Biochemist: The target is a heavy-metal-associated domain-containing protein from Actinomycetes: MTVVVQVAGMTCGHCVSTIEHALSSVAGVKGASVDLATGTVTVDGDADLSAITTSIVDAGYAVQGSDHASQTPHLPLADPPGGCCCG

The starting antibody Fv is: VH: QVQLLESGGKLVKPGGSLRLSCAASGFTFDRHSLIWIRQAPGKGLEWISYITDLLNIKIYADSLMGRFTISRDNAKNSLYLQMNSLRTEDTAVYYCARESPPSPGDDYYDTIIDHWGQGTLVTVSS VL: DIVMTQSPLSLPVTPGEPASISCRSSQSLVDSDGNNYLEWYLQKPGQSPQLLIYLASNRESGVPDRFSGSGSGTDFTLKISRVEAEDAGVYYCMQGLMLPRTFGGGTKVEIK

Backbone model:
């Protein structure tokens, strides 16, 4: 399960370690990645979005948006066994 | 006493691959973020890659263009750099380095490069 | 990327005399915590770099007190009050404010 969070204010030279410290304290976090250019934090594991968001805000960074990549279920749109489409 | 010892540097042809290792001792390895820094012959220092201590977050200099992968094995006290699609401009001494841990009471306060290895020479030439 | 500019490029010094090395950054190195994220390193001939000064003005453990760092914002200075023979080498400044970390081009201190 993966949570993607848009984070503002990642401008200091220790942002990565600060966010890592915050996330490592959240139950269910198994891993993370940070893309400084886009302000994107990707969190792997079973942690609640609200717990992830709170930890980042408590570390001093604004959260501007979030998404559950694993929570975008598609009907089998791309499975064309005779007319599966869209969706 | 803190030691970082790089190995694996050698002559390789352009387009080749090479894996560097850094053996660490004298400190609690899994409590430090780790860094690769390189120095082309007669040139200055270039920070190239970083891996964090808790969640293994990996950051790369844009100049690497996705060709290098940093990793660590805490059970072996070792840091690695996998280098692919090598170019002549990758010729350099490669240093392993560590960051100091955050200060107590300032959990997001700074990490400082406080110890460097001896370096290992990678030469990329036909 | 933050550009770090050092001067002079080469600095011949008579033993016992002072030396001063300048480092300028393309943007302020002050973070919201009030610290200047600027380090100084010495690379002696044939050796790897070693940390001298962190956060602009703090000496690393074991560094002699003849080394001092100063400056704020975009302009920083490393001073050696009385240069000794073992101080020969290339001095680098580095900014720790942003990733990637970036280094100055180096100042070669030579003992005459």

How does it sit?

Structural biologist: All structures and mutation effects here are computed predictions, not measurements. Numbering is sequential along each chain; binder residues carry VH or VL, and the rest are the target's. In CDR-H2, VH Thr52, Leu54 and Leu55 hydrogen-bond to Glu20 on a target helix. VL Asp31 and Tyr37 hydrogen-bond to His14, while CDR-L3 meets Thr11, Gly13, Val16 and Leu36.

Biochemist: VH Tyr109, in CDR-H3, has no consistent target contact. What does Y109S do to binding?

Structural biologist: Nothing notable; predicted binding holds steady. The serine hydrogen-bonds to His14, while VH Tyr108 stops packing there, so gains and losses may cancel. The start remains the working design.

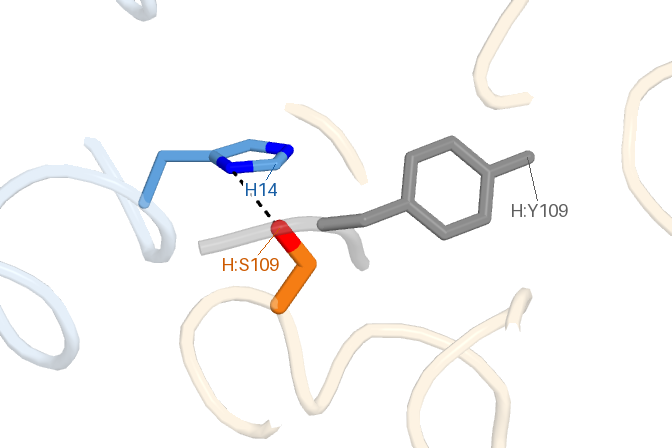
VH Y109S near target His14, with the old binder laid onto the new pose, the old side chain gray, the new orange and target residues blue. Only one of the repeated predictions is pictured each time, with dashes for its possible hydrogen bonds; the discussion ignores those that don't recur across predictions.

Biochemist: VL Leu99, in CDR-L3, rests against Val16 and Leu36. Does L99F give the target a stronger partner?

Structural biologist: No, an equivalent one is predicted, so leucine stays. Phenylalanine keeps those contacts and adds Gly13, suggesting this nonpolar patch has room for a ring.

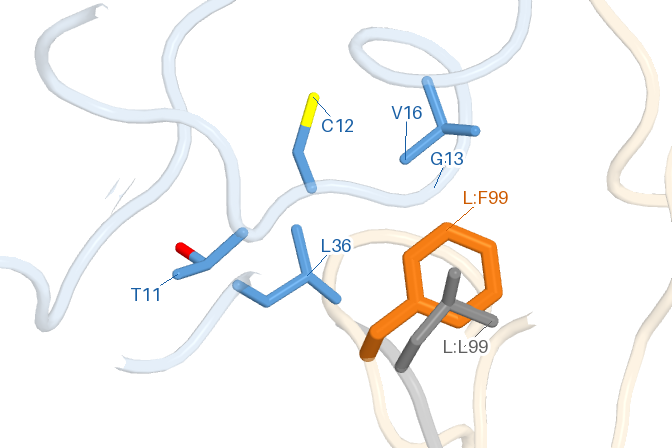
VL L99F beside target Gly13, Val16 and Leu36.

Biochemist: VL Gly96 grazes Gly13 and His14. How is binding affected by VL G96L together with L99Q, which replaces that same leucine?

Structural biologist: Negatively, in the prediction. VL Gln99 gains a backbone hydrogen bond with Thr11 but loses Val16, and VL Asp31 loses its bond to His14. A polar side chain may suit the patch poorly, or the new leucine may crowd the loop. Neither is kept.

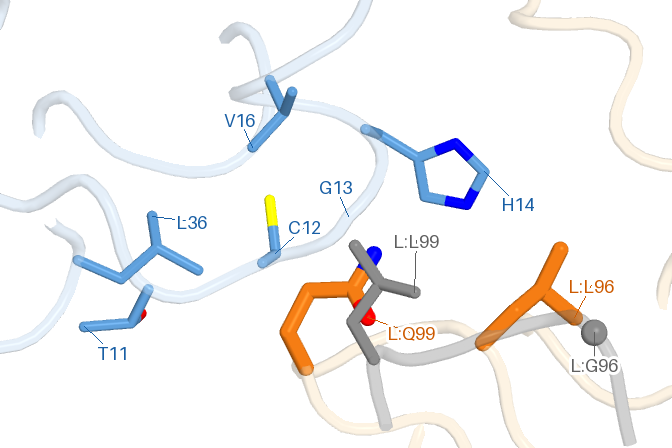
VL G96L and L99Q with target Thr11, Gly13, His14, Val16 and Leu36.

Biochemist: VH Thr52 both packs against Glu20 and hydrogen-bonds to it. Is T52P an improvement or a regression?

Structural biologist: A large predicted regression, with no reliable placement of the binder. Proline has neither a hydroxyl nor a backbone NH to donate, and it probably also distorts the loop around Glu20.

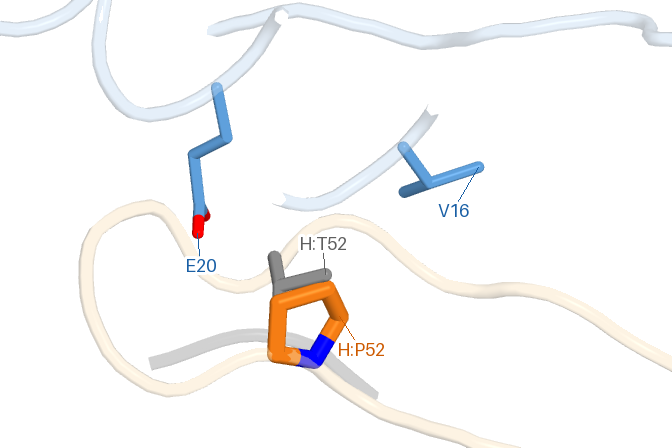
VH T52P, laid onto the earlier design's pose, near target Val16 and Glu20.

Biochemist: Back to VL Gly96, at the fringe of Gly13 and His14. Does G96A undermine the working design?

Structural biologist: No, it is predicted to keep pace. Alanine makes no lasting target contact, so its methyl seems tolerated without contributing. Glycine stays.

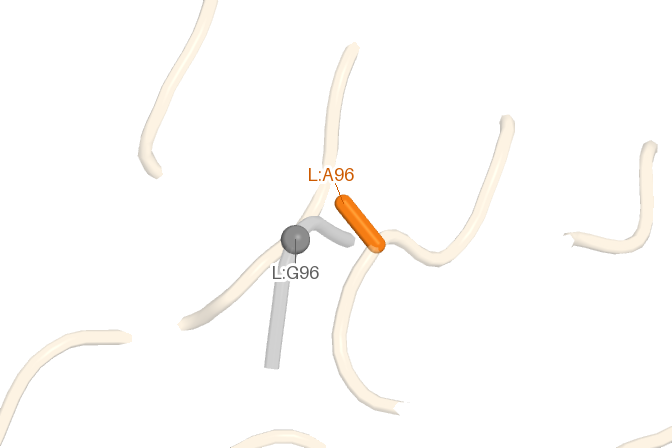
VL G96A, with no target residue near enough to draw.

Biochemist: VH Asp53 lies close to Glu20, which is also negative. Is D53K likely to hurt the interaction?

Structural biologist: No, it is expected to help, and it enters the working design. Lysine only brushes Glu20, so relief of repulsion is a likelier explanation than a salt bridge. VH Tyr108 also trades His14 for His21, and VH Tyr109 hydrogen-bonds to Thr18.

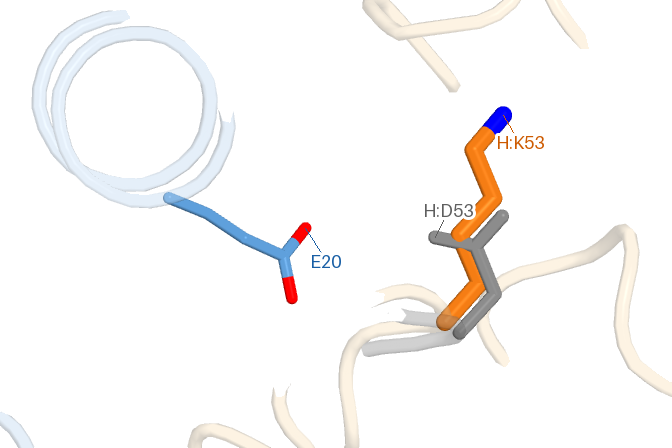
VH D53K near target Glu20, with the old binder laid onto the new pose.

Biochemist: VH Leu55 now nestles among Glu20, Leu23, Ser24, Val29, Gly31 and Ala32, with backbone hydrogen bonds to Glu20 and Ala32. What does L55A do?

Structural biologist: It sharply weakens predicted binding, and no trustworthy pose emerges. Alanine is probably too small to fill this largely hydrophobic space between helix and strand.

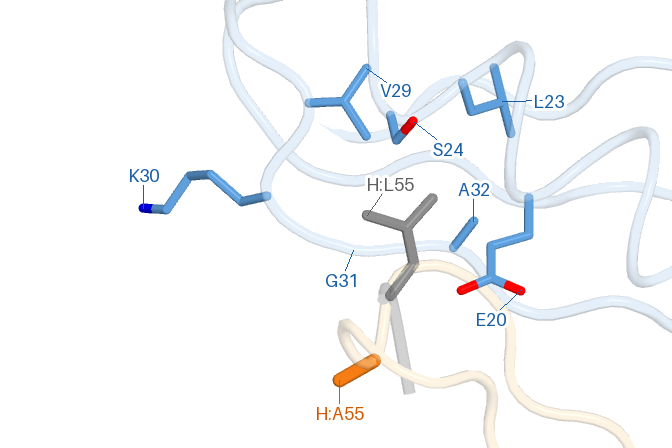
VH L55A with target Glu20, Leu23, Val29 and Ala32.

Biochemist: VH Leu54 touches Glu20 and Ser24, while VL Val30, in CDR-L1, has no regular contact. Do VH L54D and VL V30Y make a stronger partner?

Structural biologist: No, a weaker one, as modelled. Aspartate keeps the backbone bond to Glu20 but loses Ser24 and puts a negative charge beside the glutamate. VL Tyr30 stays off the target, so repulsion is a plausible cause, though this round doesn't separate the mutations.

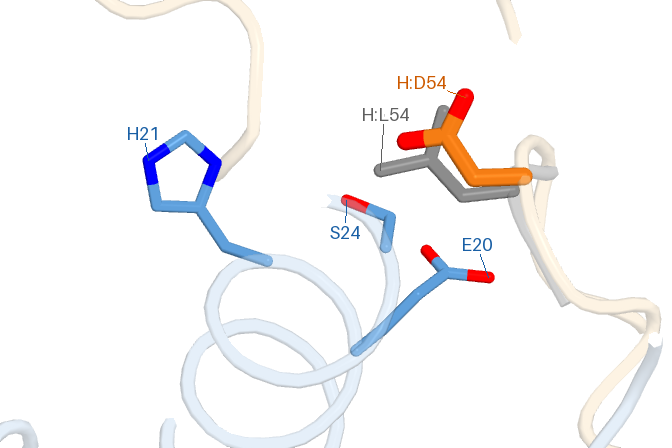
VH L54D beside target Glu20, His21 and Ser24.

Biochemist: Return to VH Leu55, tucked against Leu23, Val29 and the strand. How does L55I affect binding?

Structural biologist: It doesn't, really, in the prediction, so leucine stays. Isoleucine holds Glu20, Leu23, Ser24 and Val29 but gives up Gly31 and Ala32. New backbone bonds from VH Lys58 to Ala32 and Val34 may compensate.

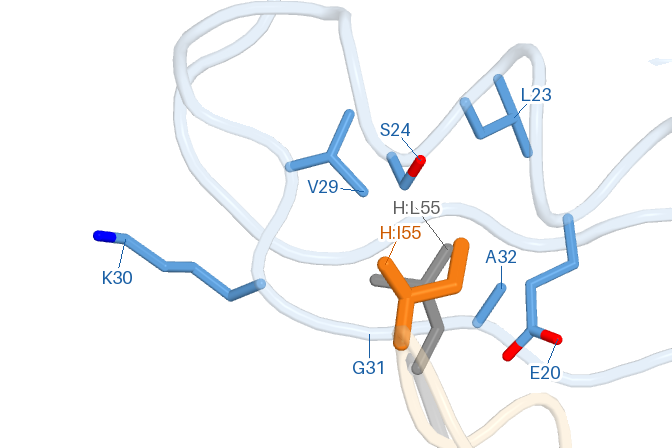
VH L55I with target Leu23, Val29, Gly31 and Ala32.

Biochemist: VH Leu55 still fills that space, and VL Leu99 now touches Gly13 and Leu36. Is VH L55I plus VL L99F an improvement or a regression?

Structural biologist: A predicted improvement, and both join VH D53K in the working design. VL Phe99 covers Thr11, Gly13, Val16 and Leu36 and forms a backbone bond with Thr11. VH Ile55 sits as in the previous round, and VH Leu54 gains His21. Each mutation looks neutral separately, so small gains may add up. However, the lone VL L99F variant lacks VH Lys53, which leaves the credit uncertain.

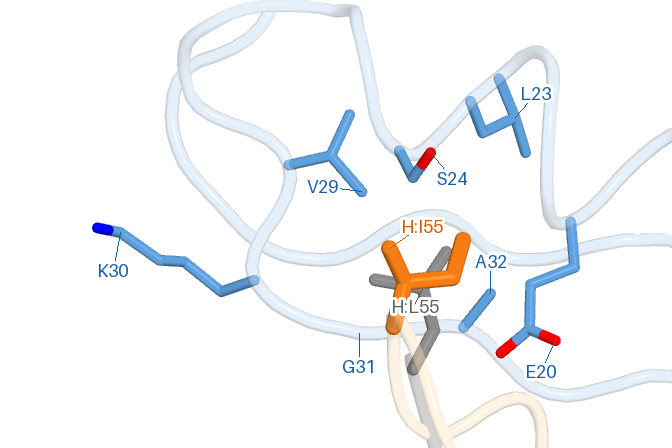
VH L55I in the paired variant, with target Glu20, Leu23, Ser24 and Val29.

Biochemist: With that ring spanning Thr11 to Leu36, does VL F99I undermine the working design?

Structural biologist: Yes, the prediction is far worse. Isoleucine retains Gly13 and Leu36 but loses Val16 and Thr11, including the backbone bond. Hydrophobicity alone seems insufficient; a shorter side chain branching beside the backbone probably cannot cover the patch.

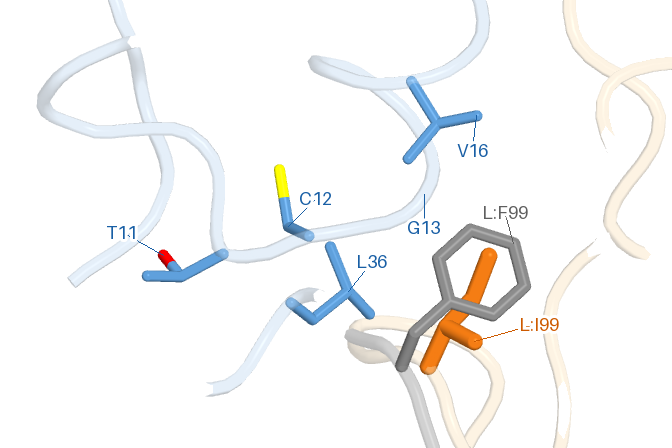
VL F99I with target Thr11, Gly13, Val16 and Leu36.

Biochemist: VH Leu54 contacts Glu20, His21 and Ser24, and VH Tyr109 now lies against Gly13, His14 and Ser17. Are VH L54V and Y109H likely to hurt?

Structural biologist: Yes, they are predicted to. Valine no longer reaches His21 or Ser24, and histidine merely skims His14. Both smaller side chains cover less of the helix, so either could be responsible.

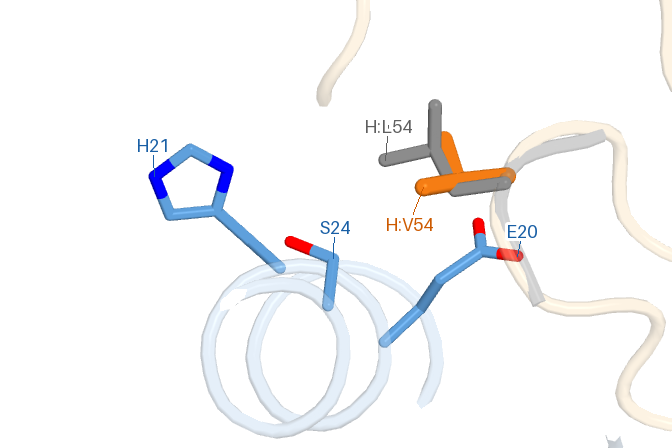
VH L54V near target Glu20, His21 and Ser24.

Biochemist: VH Leu34, in CDR-H1, has no stable contact, and VH Asn56 just brushes Glu20, Gly31 and Ala32. What do VH L34F and N56G do?

Structural biologist: Nothing notable; computed binding holds, and neither is kept. Phenylalanine stays off the target and glycine has the same faint contacts, suggesting neither side chain carries the interface.

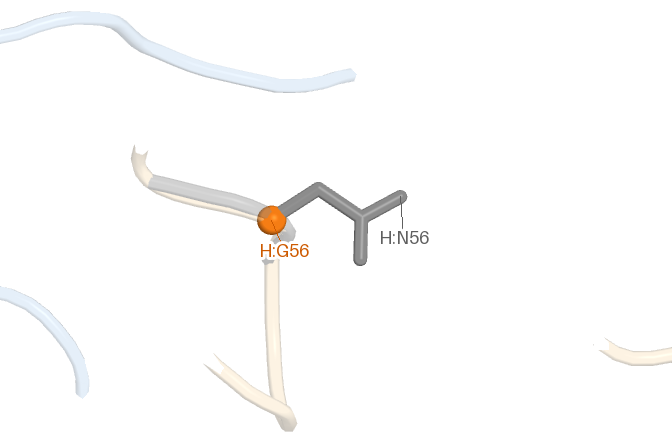
VH N56G, with no target residue close enough to show.

Biochemist: VH Ile55 sits against Glu20, Leu23, Ser24 and Val29, and its backbone hydrogen-bonds to Glu20. Does I55P give the target a stronger partner?

Structural biologist: No, a much weaker one is predicted, with no dependable pose. Proline lacks the backbone NH that could donate to Glu20, and its compact ring probably bends the loop and leaves the hydrophobic space underfilled.

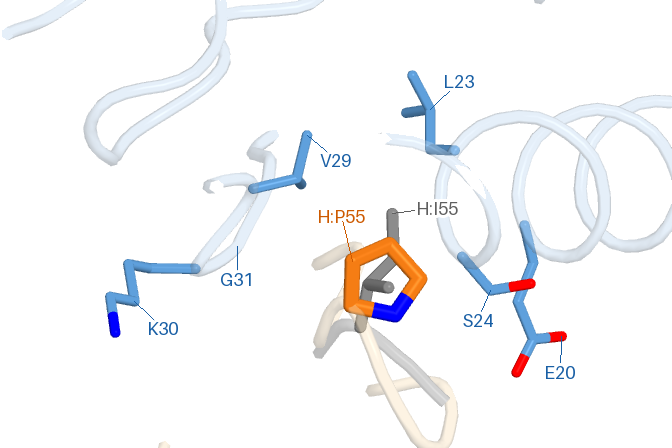
VH I55P with target Glu20, Leu23, Ser24 and Val29.

Biochemist: VH Arg31, in CDR-H1, has no settled contact, while VL Met98, in CDR-L3, leans on Thr11 and Cys86. How is binding affected by VH R31N and VL M98E?

Structural biologist: Hardly at all, as modelled, so the working design stands. The asparagine stays off the target, and the glutamate only grazes Thr11, Cys12 and Gly13. The methionine's packing may be dispensable, or offset by new contacts such as VL Pro100 against Leu36.

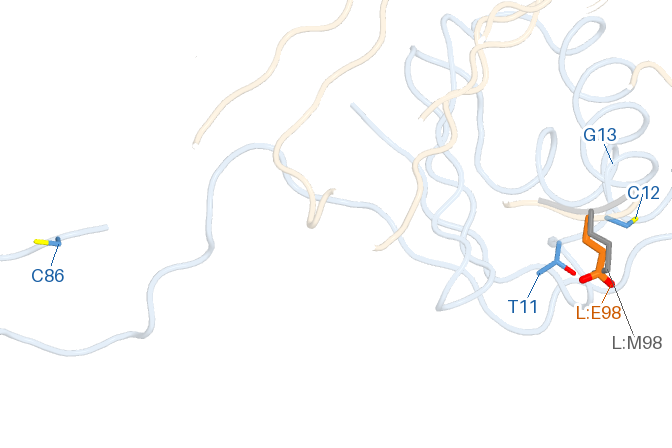
VL M98E with target Thr11, Cys12, Gly13 and Cys86.

Biochemist: Consider again VH Leu54, on Glu20, His21 and Ser24, and VH Tyr109, on Gly13, His14 and Ser17. Is VH L54I plus Y109S an improvement or a regression?

Structural biologist: A predicted regression, so neither is kept. Isoleucine holds Glu20 but, like valine, loses His21 and Ser24, and serine scarcely reaches His14 and Ser17. Leucine's shape may fit the helix better. Although Y109S looks neutral in the starting design, the tyrosine has contacts to lose here, so either mutation could matter.

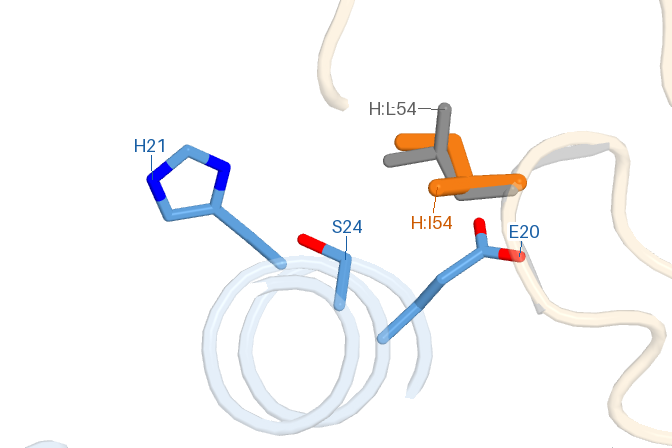
VH L54I near target Glu20, His21 and Ser24.

Biochemist: Which design comes out best overall?

Structural biologist: The one carrying VH D53K, VH L55I and VL L99F: VH: QVQLLESGGKLVKPGGSLRLSCAASGFTFDRHSLIWIRQAPGKGLEWISYITKLINIKIYADSLMGRFTISRDNAKNSLYLQMNSLRTEDTAVYYCARESPPSPGDDYYDTIIDHWGQGTLVTVSS VL: DIVMTQSPLSLPVTPGEPASISCRSSQSLVDSDGNNYLEWYLQKPGQSPQLLIYLASNRESGVPDRFSGSGSGTDFTLKISRVEAEDAGVYYCMQGLMFPRTFGGGTKVEIK

Its predicted binding is far better than the start's, though confidence in the modelled interface is only moderate.

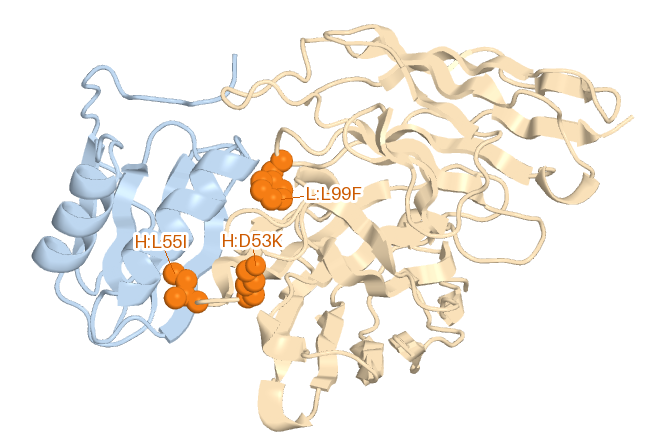
The whole final complex, with the target pale blue, the binder pale orange and the side chains changed by VH D53K, VH L55I and VL L99F as orange spheres.

Biochemist: So what does this target want from a binder?

Structural biologist: The predictions favor a CDR-H2 loop that surrounds Glu20 with hydrogen bonds, from VH Thr52 and the backbone of VH positions 53 to 55. They prefer lysine to aspartate at VH 53, and a bulky aliphatic side chain, isoleucine or leucine, at VH 55 against Leu23 and Val29. At VL 99 they favor phenylalanine across Thr11, Gly13, Val16 and Leu36, at least alongside VH Lys53 and Ile55. VH Leu54 and Tyr109 look worth keeping along the helix, though that evidence comes from paired mutations.

They disfavor acidic side chains beside Glu20, proline at VH 52 or 55, alanine at VH 55, and isoleucine in place of the ring at VL 99.